Substitutions in a nanobody designed against a bacterial lysozyme

Target, lysozyme from a Pseudomonadota bacterium: MIDEFEAVQRLSLHEGIRLQPYRCPRGFLTIGVGRNLQTNPLSREEIKILGRRDLSSGITRQEAFFLLRGDIRRTLEKCRKEIPFFDNLDDERQYVLVDMAFNMGIGGLLKFQKMLAFIGVGNYRQAAAELLSSRYARQVRIRAERLAQTLQTGRWRL

Starting binder, a nanobody (VHH), numbered sequentially like the target: QVQLVESGGGSVQAGGSLRLSCAASGVTYRILAAGWFRQAPGKQREFVAAIESDSDRTYYADSVKGRFTITRDNAKNTMYLQMDSLKPEDTAVYYCNAFGVSSLGTLALYWGQGTQVTVSS

All structures were predicted, and all effects on binding were computed from them rather than measured.

Round 1. G35Y replaced a CDR1 glycine that only grazed target V121. Predicted affinity stood far below that of the starting design, which was kept. The variant had no reliably modelled binding pose. Glycine has no side chain, and a bulky ring here probably took up space needed by target V121.

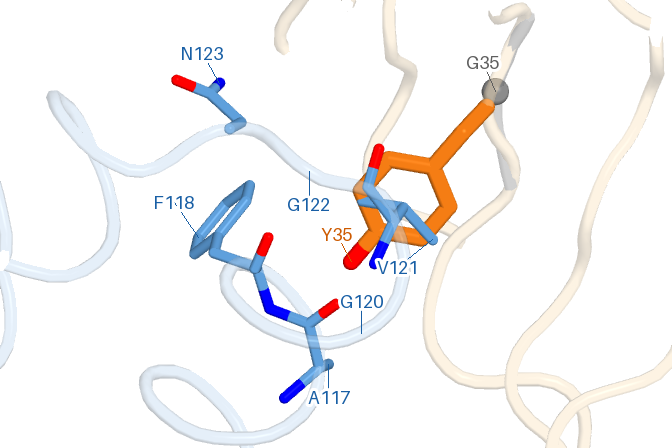
G35Y laid onto the earlier pose near target G120, V121 and G122, with the old residue in gray, the new in orange and the target in blue. These views use one predicted model apiece and draw its polar contacts as dashes; the discussion ignores those that don't recur across predictions.

Round 2. A50M + E52W + F99N + V101Y altered CDR2 and CDR3. Binder A50 and V101 had lightly touched target V121 and Q113, respectively. Binder E52 had formed a salt bridge with target K114 and rested on F118, near the like-charged E130. Binder F99 had packed against target F85, L116 and A117. The predicted change in binding was a large decrease, and the set was dropped. No dependable pose emerged. Losing both a charge pair and a hydrophobic contact may have contributed, but the effects could not be separated.

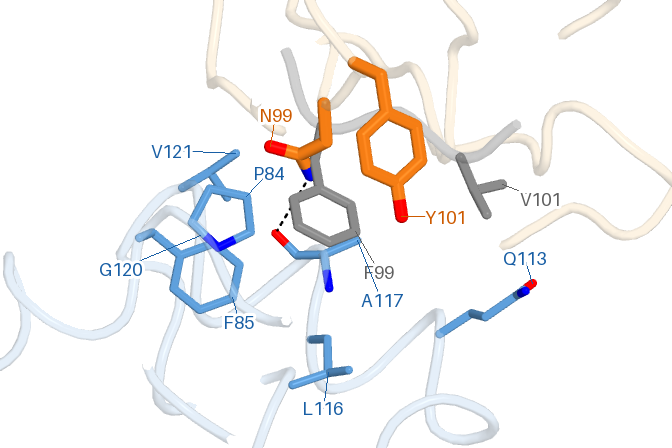
F99N + V101Y with target F85, Q113, L116 and A117.

Round 3. V101Y was tested alone, at the CDR3 position bordering target Q113. Binding was computed to be much weaker, again without a credible pose, and the starting design remained. This substitution could by itself account for round 2. A large aromatic side chain apparently did not suit the position.

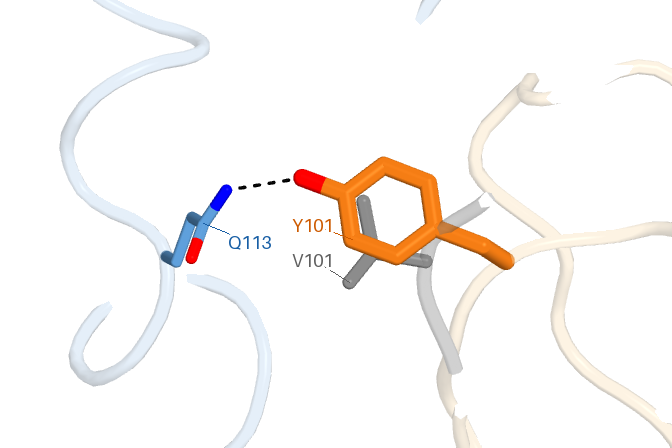
V101Y beside target Q113.

Round 4. G35N + N97S + V101Q + L107G changed CDR1 and CDR3. Binder G35 and V101 had made only marginal contacts. Binder N97 had hydrogen-bonded to the backbone of target G120 and touched V121, while binder L107 had lain against target P84 and L110. Predicted affinity was severely compromised, and the set was discarded. The complex could not be modelled with confidence. Crowding at binder position 35 and removal of the leucine side chain were both possible causes.

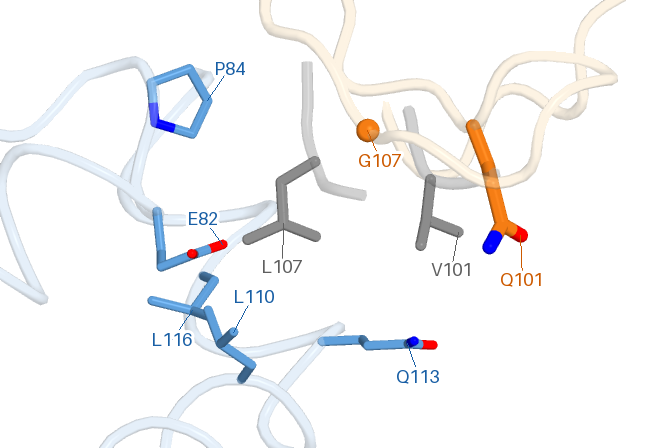
L107G + V101Q laid onto the earlier pose, with target P84, L110 and Q113.

Round 5. L32K + E52D + V101K + A108I involved all three CDRs. Binder L32 had packed against target Q113 and A117, and binder E52 had paired with target K114. Binder V101 and A108 had brushed target Q113 and P84, respectively. Predicted affinity fell far below that of the starting design, which was retained. No trustworthy pose was found. The new lysines may have been repelled by target K114, although neither was tested alone.

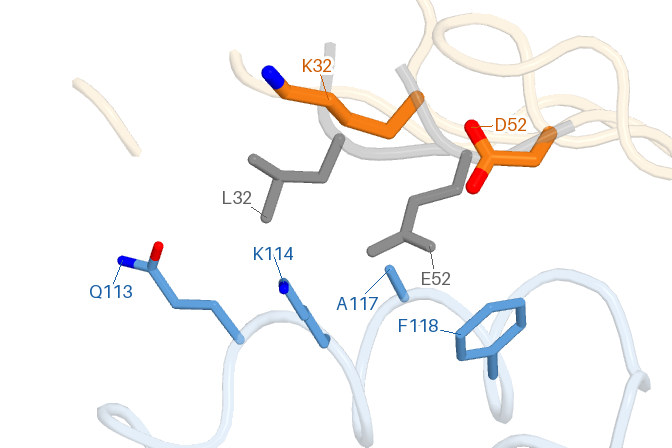
E52D + L32K with target Q113, K114, A117 and F118.

Round 6. E52D alone shortened the CDR2 acid that contacted target K114 and F118 and lay near E130. The prediction was a large increase in binding, and this became the best design so far. Binder D52 kept both contacts but was no longer close to target E130, suggesting that it relieved repulsion while preserving the salt bridge. Binder A33 gained contact with target A117, and binder N97 lost its hydrogen bond to target G120. The loss in round 5 therefore probably arose from the other substitutions.

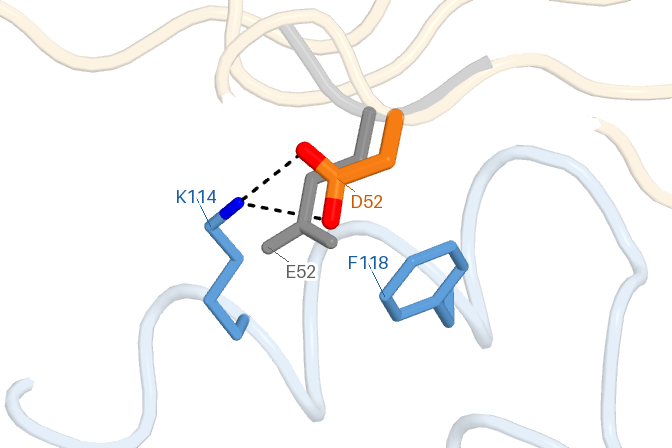
E52D with target K114 and F118.

Round 7. Y59Q + N97W + F99Y + L107Y was built on the E52D design. Binder Y59 had covered target F118, N123 and Q126. In CDR3, N97 had touched target V121, F99 had met target F85, L116 and A117, and L107 had met target P84. Computed binding was much weaker, and the set was dropped. The pose shifted, with both new tyrosines packing and hydrogen-bonding around target Q113 and K114. Binder W97 still touched target V121, but binder Q59 left target F118, and binder L32, A33 and F37 each lost a contact. The added CDR3 bulk may have displaced the nanobody.

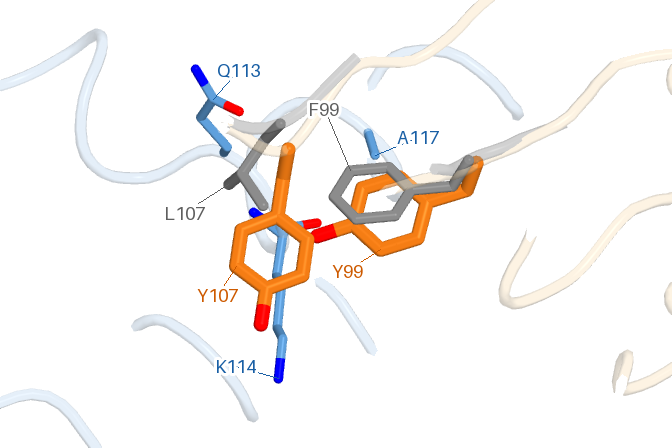
F99Y + L107Y with target Q113, K114 and A117, the old binder laid onto the new pose.

Round 8. G35Y was repeated on the E52D design, where the glycine still skimmed target V121. Predicted affinity was heavily compromised, and the glycine was kept. As in round 1, no reliable pose was obtained, consistent with a lack of room for tyrosine in either background.

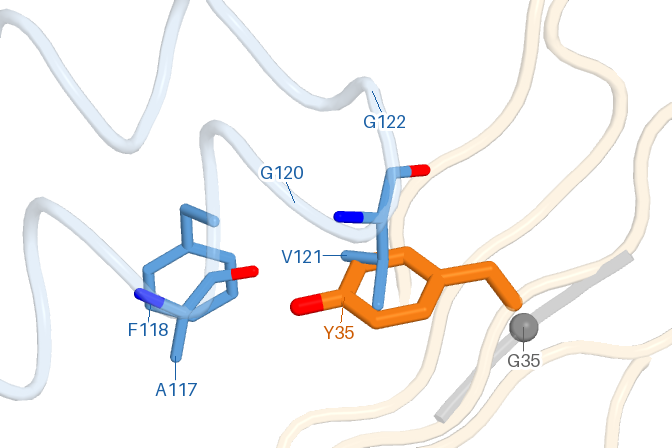
G35Y laid onto the earlier pose, with target A117, G120, V121 and G122.

Round 9. S55T + L107Y + A108S + L109Q combined one CDR2 and three CDR3 substitutions. Binder S55 had no stable target contact. Binder L107 and, faintly, A108 had touched target P84, while binder L109 had packed against target P84, F85 and G120. Predicted affinity stood about level with that of the best design so far, and the set was not adopted. Binder Y107 extended to target L110, Q113 and L116, hydrogen-bonding to the L110 backbone. Binder Q109 hydrogen-bonded to the backbone of target G120 but left F85. Binder T55 and S108 made little contact. The new polar interactions may merely have offset lost hydrophobic packing and the cost of shedding water.

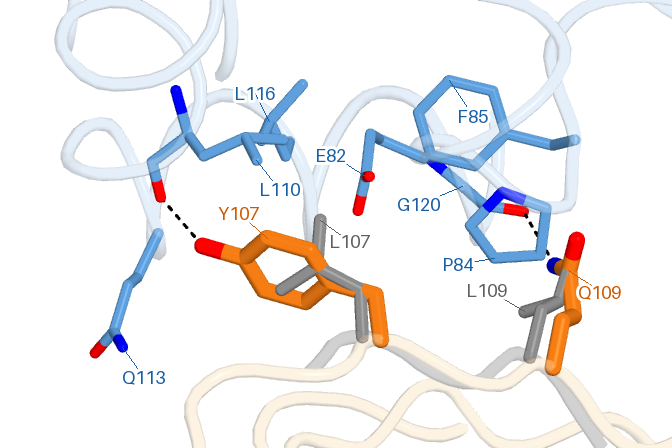
L107Y + L109Q with target P84, F85, L110, Q113, L116 and G120.

Round 10. F99V reduced the CDR3 side chain that lay against target F85, L116 and A117. The predicted change in binding was an increase, and the substitution was carried forward with E52D. Binder V99 packed against target A117 and G120. Binder A33 gained target F118 and binder L107 gained target L116, while binder F37 lost target V121 and G122 and binder L109 lost target G120. A compact hydrophobic residue may have let the nanobody settle better against this target helix.

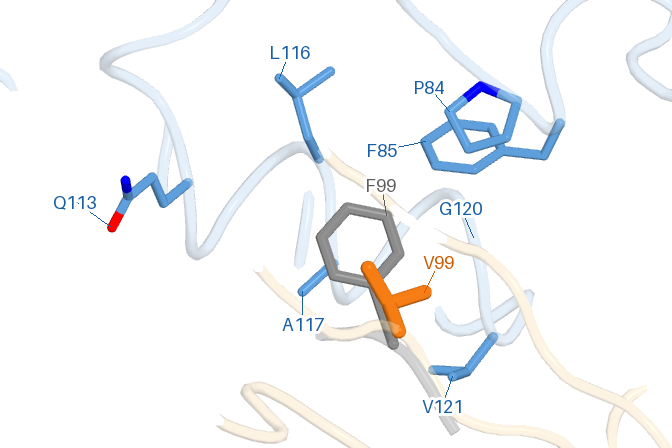
F99V with target F85, L116, A117 and G120.

Round 11. L109F replaced the CDR3 leucine resting on target loop residues P84 and F85. Computed binding was essentially unaltered, so the leucine stayed. The ring also reached target G120, and binder V99 gained target F85, but binder A33 lost target F118. These changes may have cancelled.

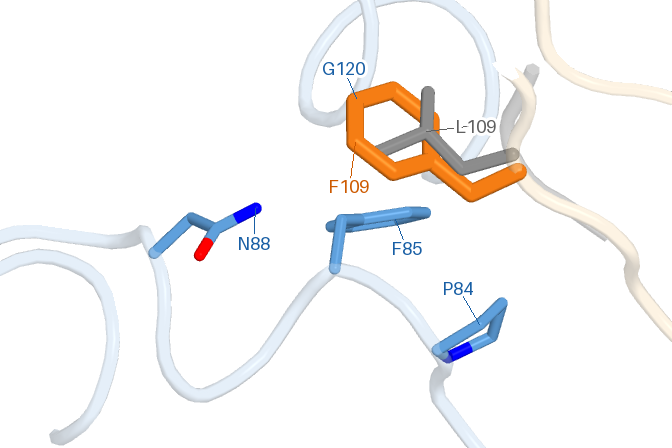
L109F with target P84, F85, N88 and G120.

Round 12. V101I added a carbon to the CDR3 valine at the edge of target Q113. Predicted affinity was about unchanged, and the substitution was not kept. Binder I101 packed more fully against target Q113, while binder D52 lost contact with target F118. The position evidently accommodated a modest branched extension, unlike tyrosine.

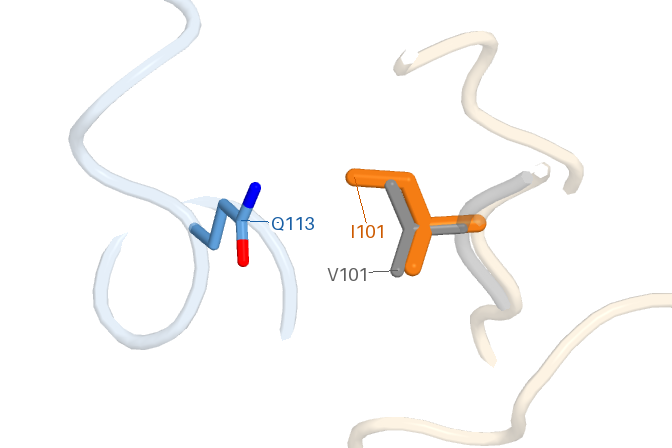
V101I beside target Q113.

Round 13. D56G removed a CDR2 side chain with no persistent target contact. Predicted affinity remained roughly level with that of the best design so far, which was retained. The glycine made no steady contact either, suggesting that this position lay outside the interface.

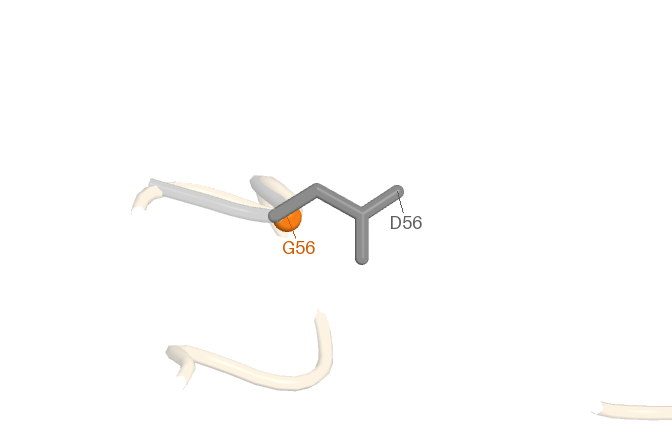
D56G, with no target residue near enough to be drawn.

Round 14. G35R + D54Y + V99A + V101L spanned the three CDRs. Binder G35 and V101 had glanced off target V121 and Q113, respectively. Binder D54 by now formed a salt bridge with target K114, and binder V99 lay on target A117 and G120. A large decrease in binding was predicted, and the set was dropped. No convincing pose remained. Arginine at binder position 35 was a likely contributor, given the tyrosine results, but the lost acid or the other substitutions could also have mattered.

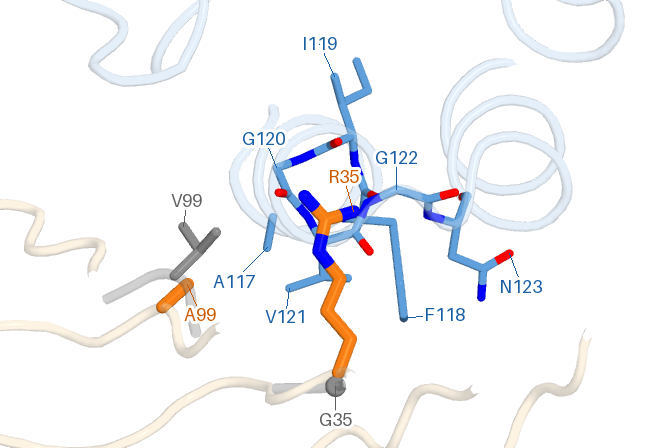
G35R + V99A laid onto the earlier pose, with target A117, G120 and V121.

Round 15. S53G + G100A + V101I + L109F altered CDR2 and CDR3. Binder S53 and G100 had no steady target contacts, binder V101 had grazed target Q113, and binder L109 had rested on target P84 and F85. Computed binding was tighter, and all four were carried forward. Binder I101 packed against target Q113, and binder F109 added target G120. Binder G53 lightly touched target K114, whereas binder A100 made no lasting contact. The backbone of binder L32 gained a hydrogen bond to target K114 and binder V99 gained target F85, while binder D52 lost target F118. V101I and L109F had each been neutral alone, so the gain may have reflected their combination or loop adjustments at positions 53 and 100.

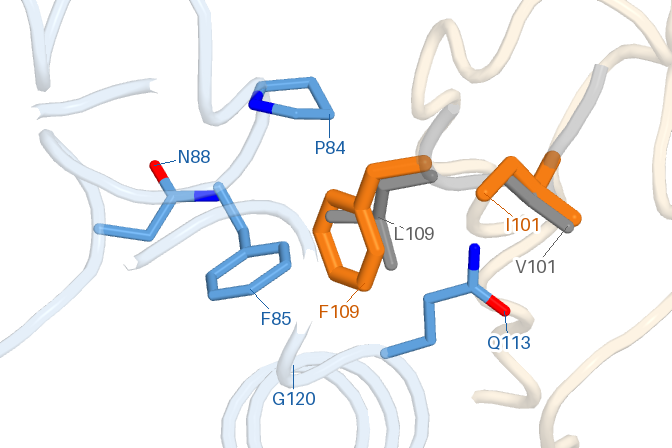
L109F + V101I with target P84, F85, Q113 and G120.

Round 16. Y59H replaced the CDR2 tyrosine lying against target F118 and Q126. Predicted affinity was compromised, and the tyrosine was kept. Binder H59 touched target N123 and Q126 but not F118. Binder D52 regained target F118, but binder A33 lost it, and target K114 lost both its hydrogen bond to binder L32 and its salt bridge with binder D54. The smaller, more polar ring probably covered target F118 less well, loosening neighboring contacts.

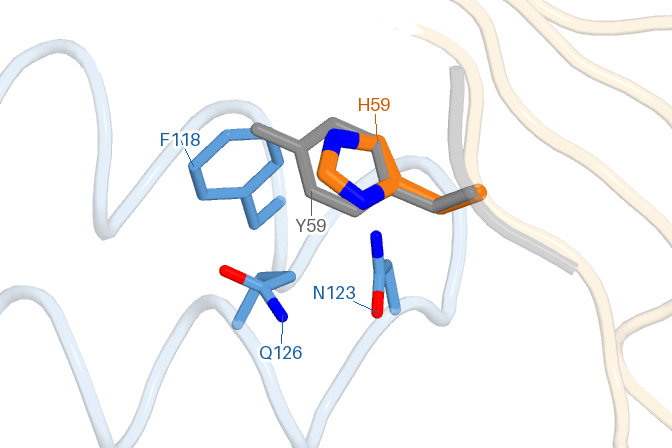
Y59H with target F118, N123 and Q126.

The best design overall came from round 15 and carried E52D + S53G + F99V + G100A + V101I + L109F. Its interface was modelled with confidence, and its predicted affinity stood far above that of the starting design.

Final binder: QVQLVESGGGSVQAGGSLRLSCAASGVTYRILAAGWFRQAPGKQREFVAAIDGDSDRTYYADSVKGRFTITRDNAKNTMYLQMDSLKPEDTAVYYCNAVAISSLGTLAFYWGQGTQVTVSS

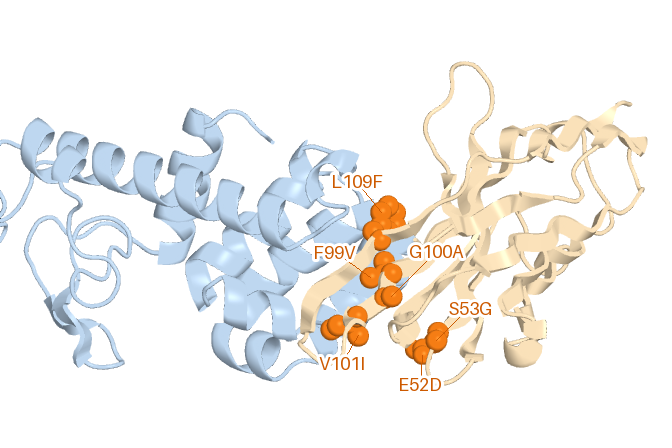
The final complex, with the target in pale blue, the binder in pale orange and the side chains that differ from the start as orange spheres.

The predictions favored a close, largely hydrophobic fit along the target helix from Q113 to V121, supported by charge pairs. Binder L32, A33, N97 and V99 covered this helix, with valine preferred to phenylalanine at position 99 and either valine or isoleucine suitable at 101. Target K114 was met by binder D52 and D54, and the shorter acid at 52 avoided target E130. Binder Y59 was preferred to histidine over target F118. Binder L107 and leucine or phenylalanine at 109 covered the target loop at P84 and F85. In the framework, binder F47 lay on target G122 and N123 and binder D62 paired with target R125, although neither was varied.

The predictions disfavored tyrosine at binder position 101, and every variant that replaced binder G35 fared poorly. So did those that removed the acid at 52 or 54, always alongside other substitutions. Additional contacts alone did not reliably improve predicted binding.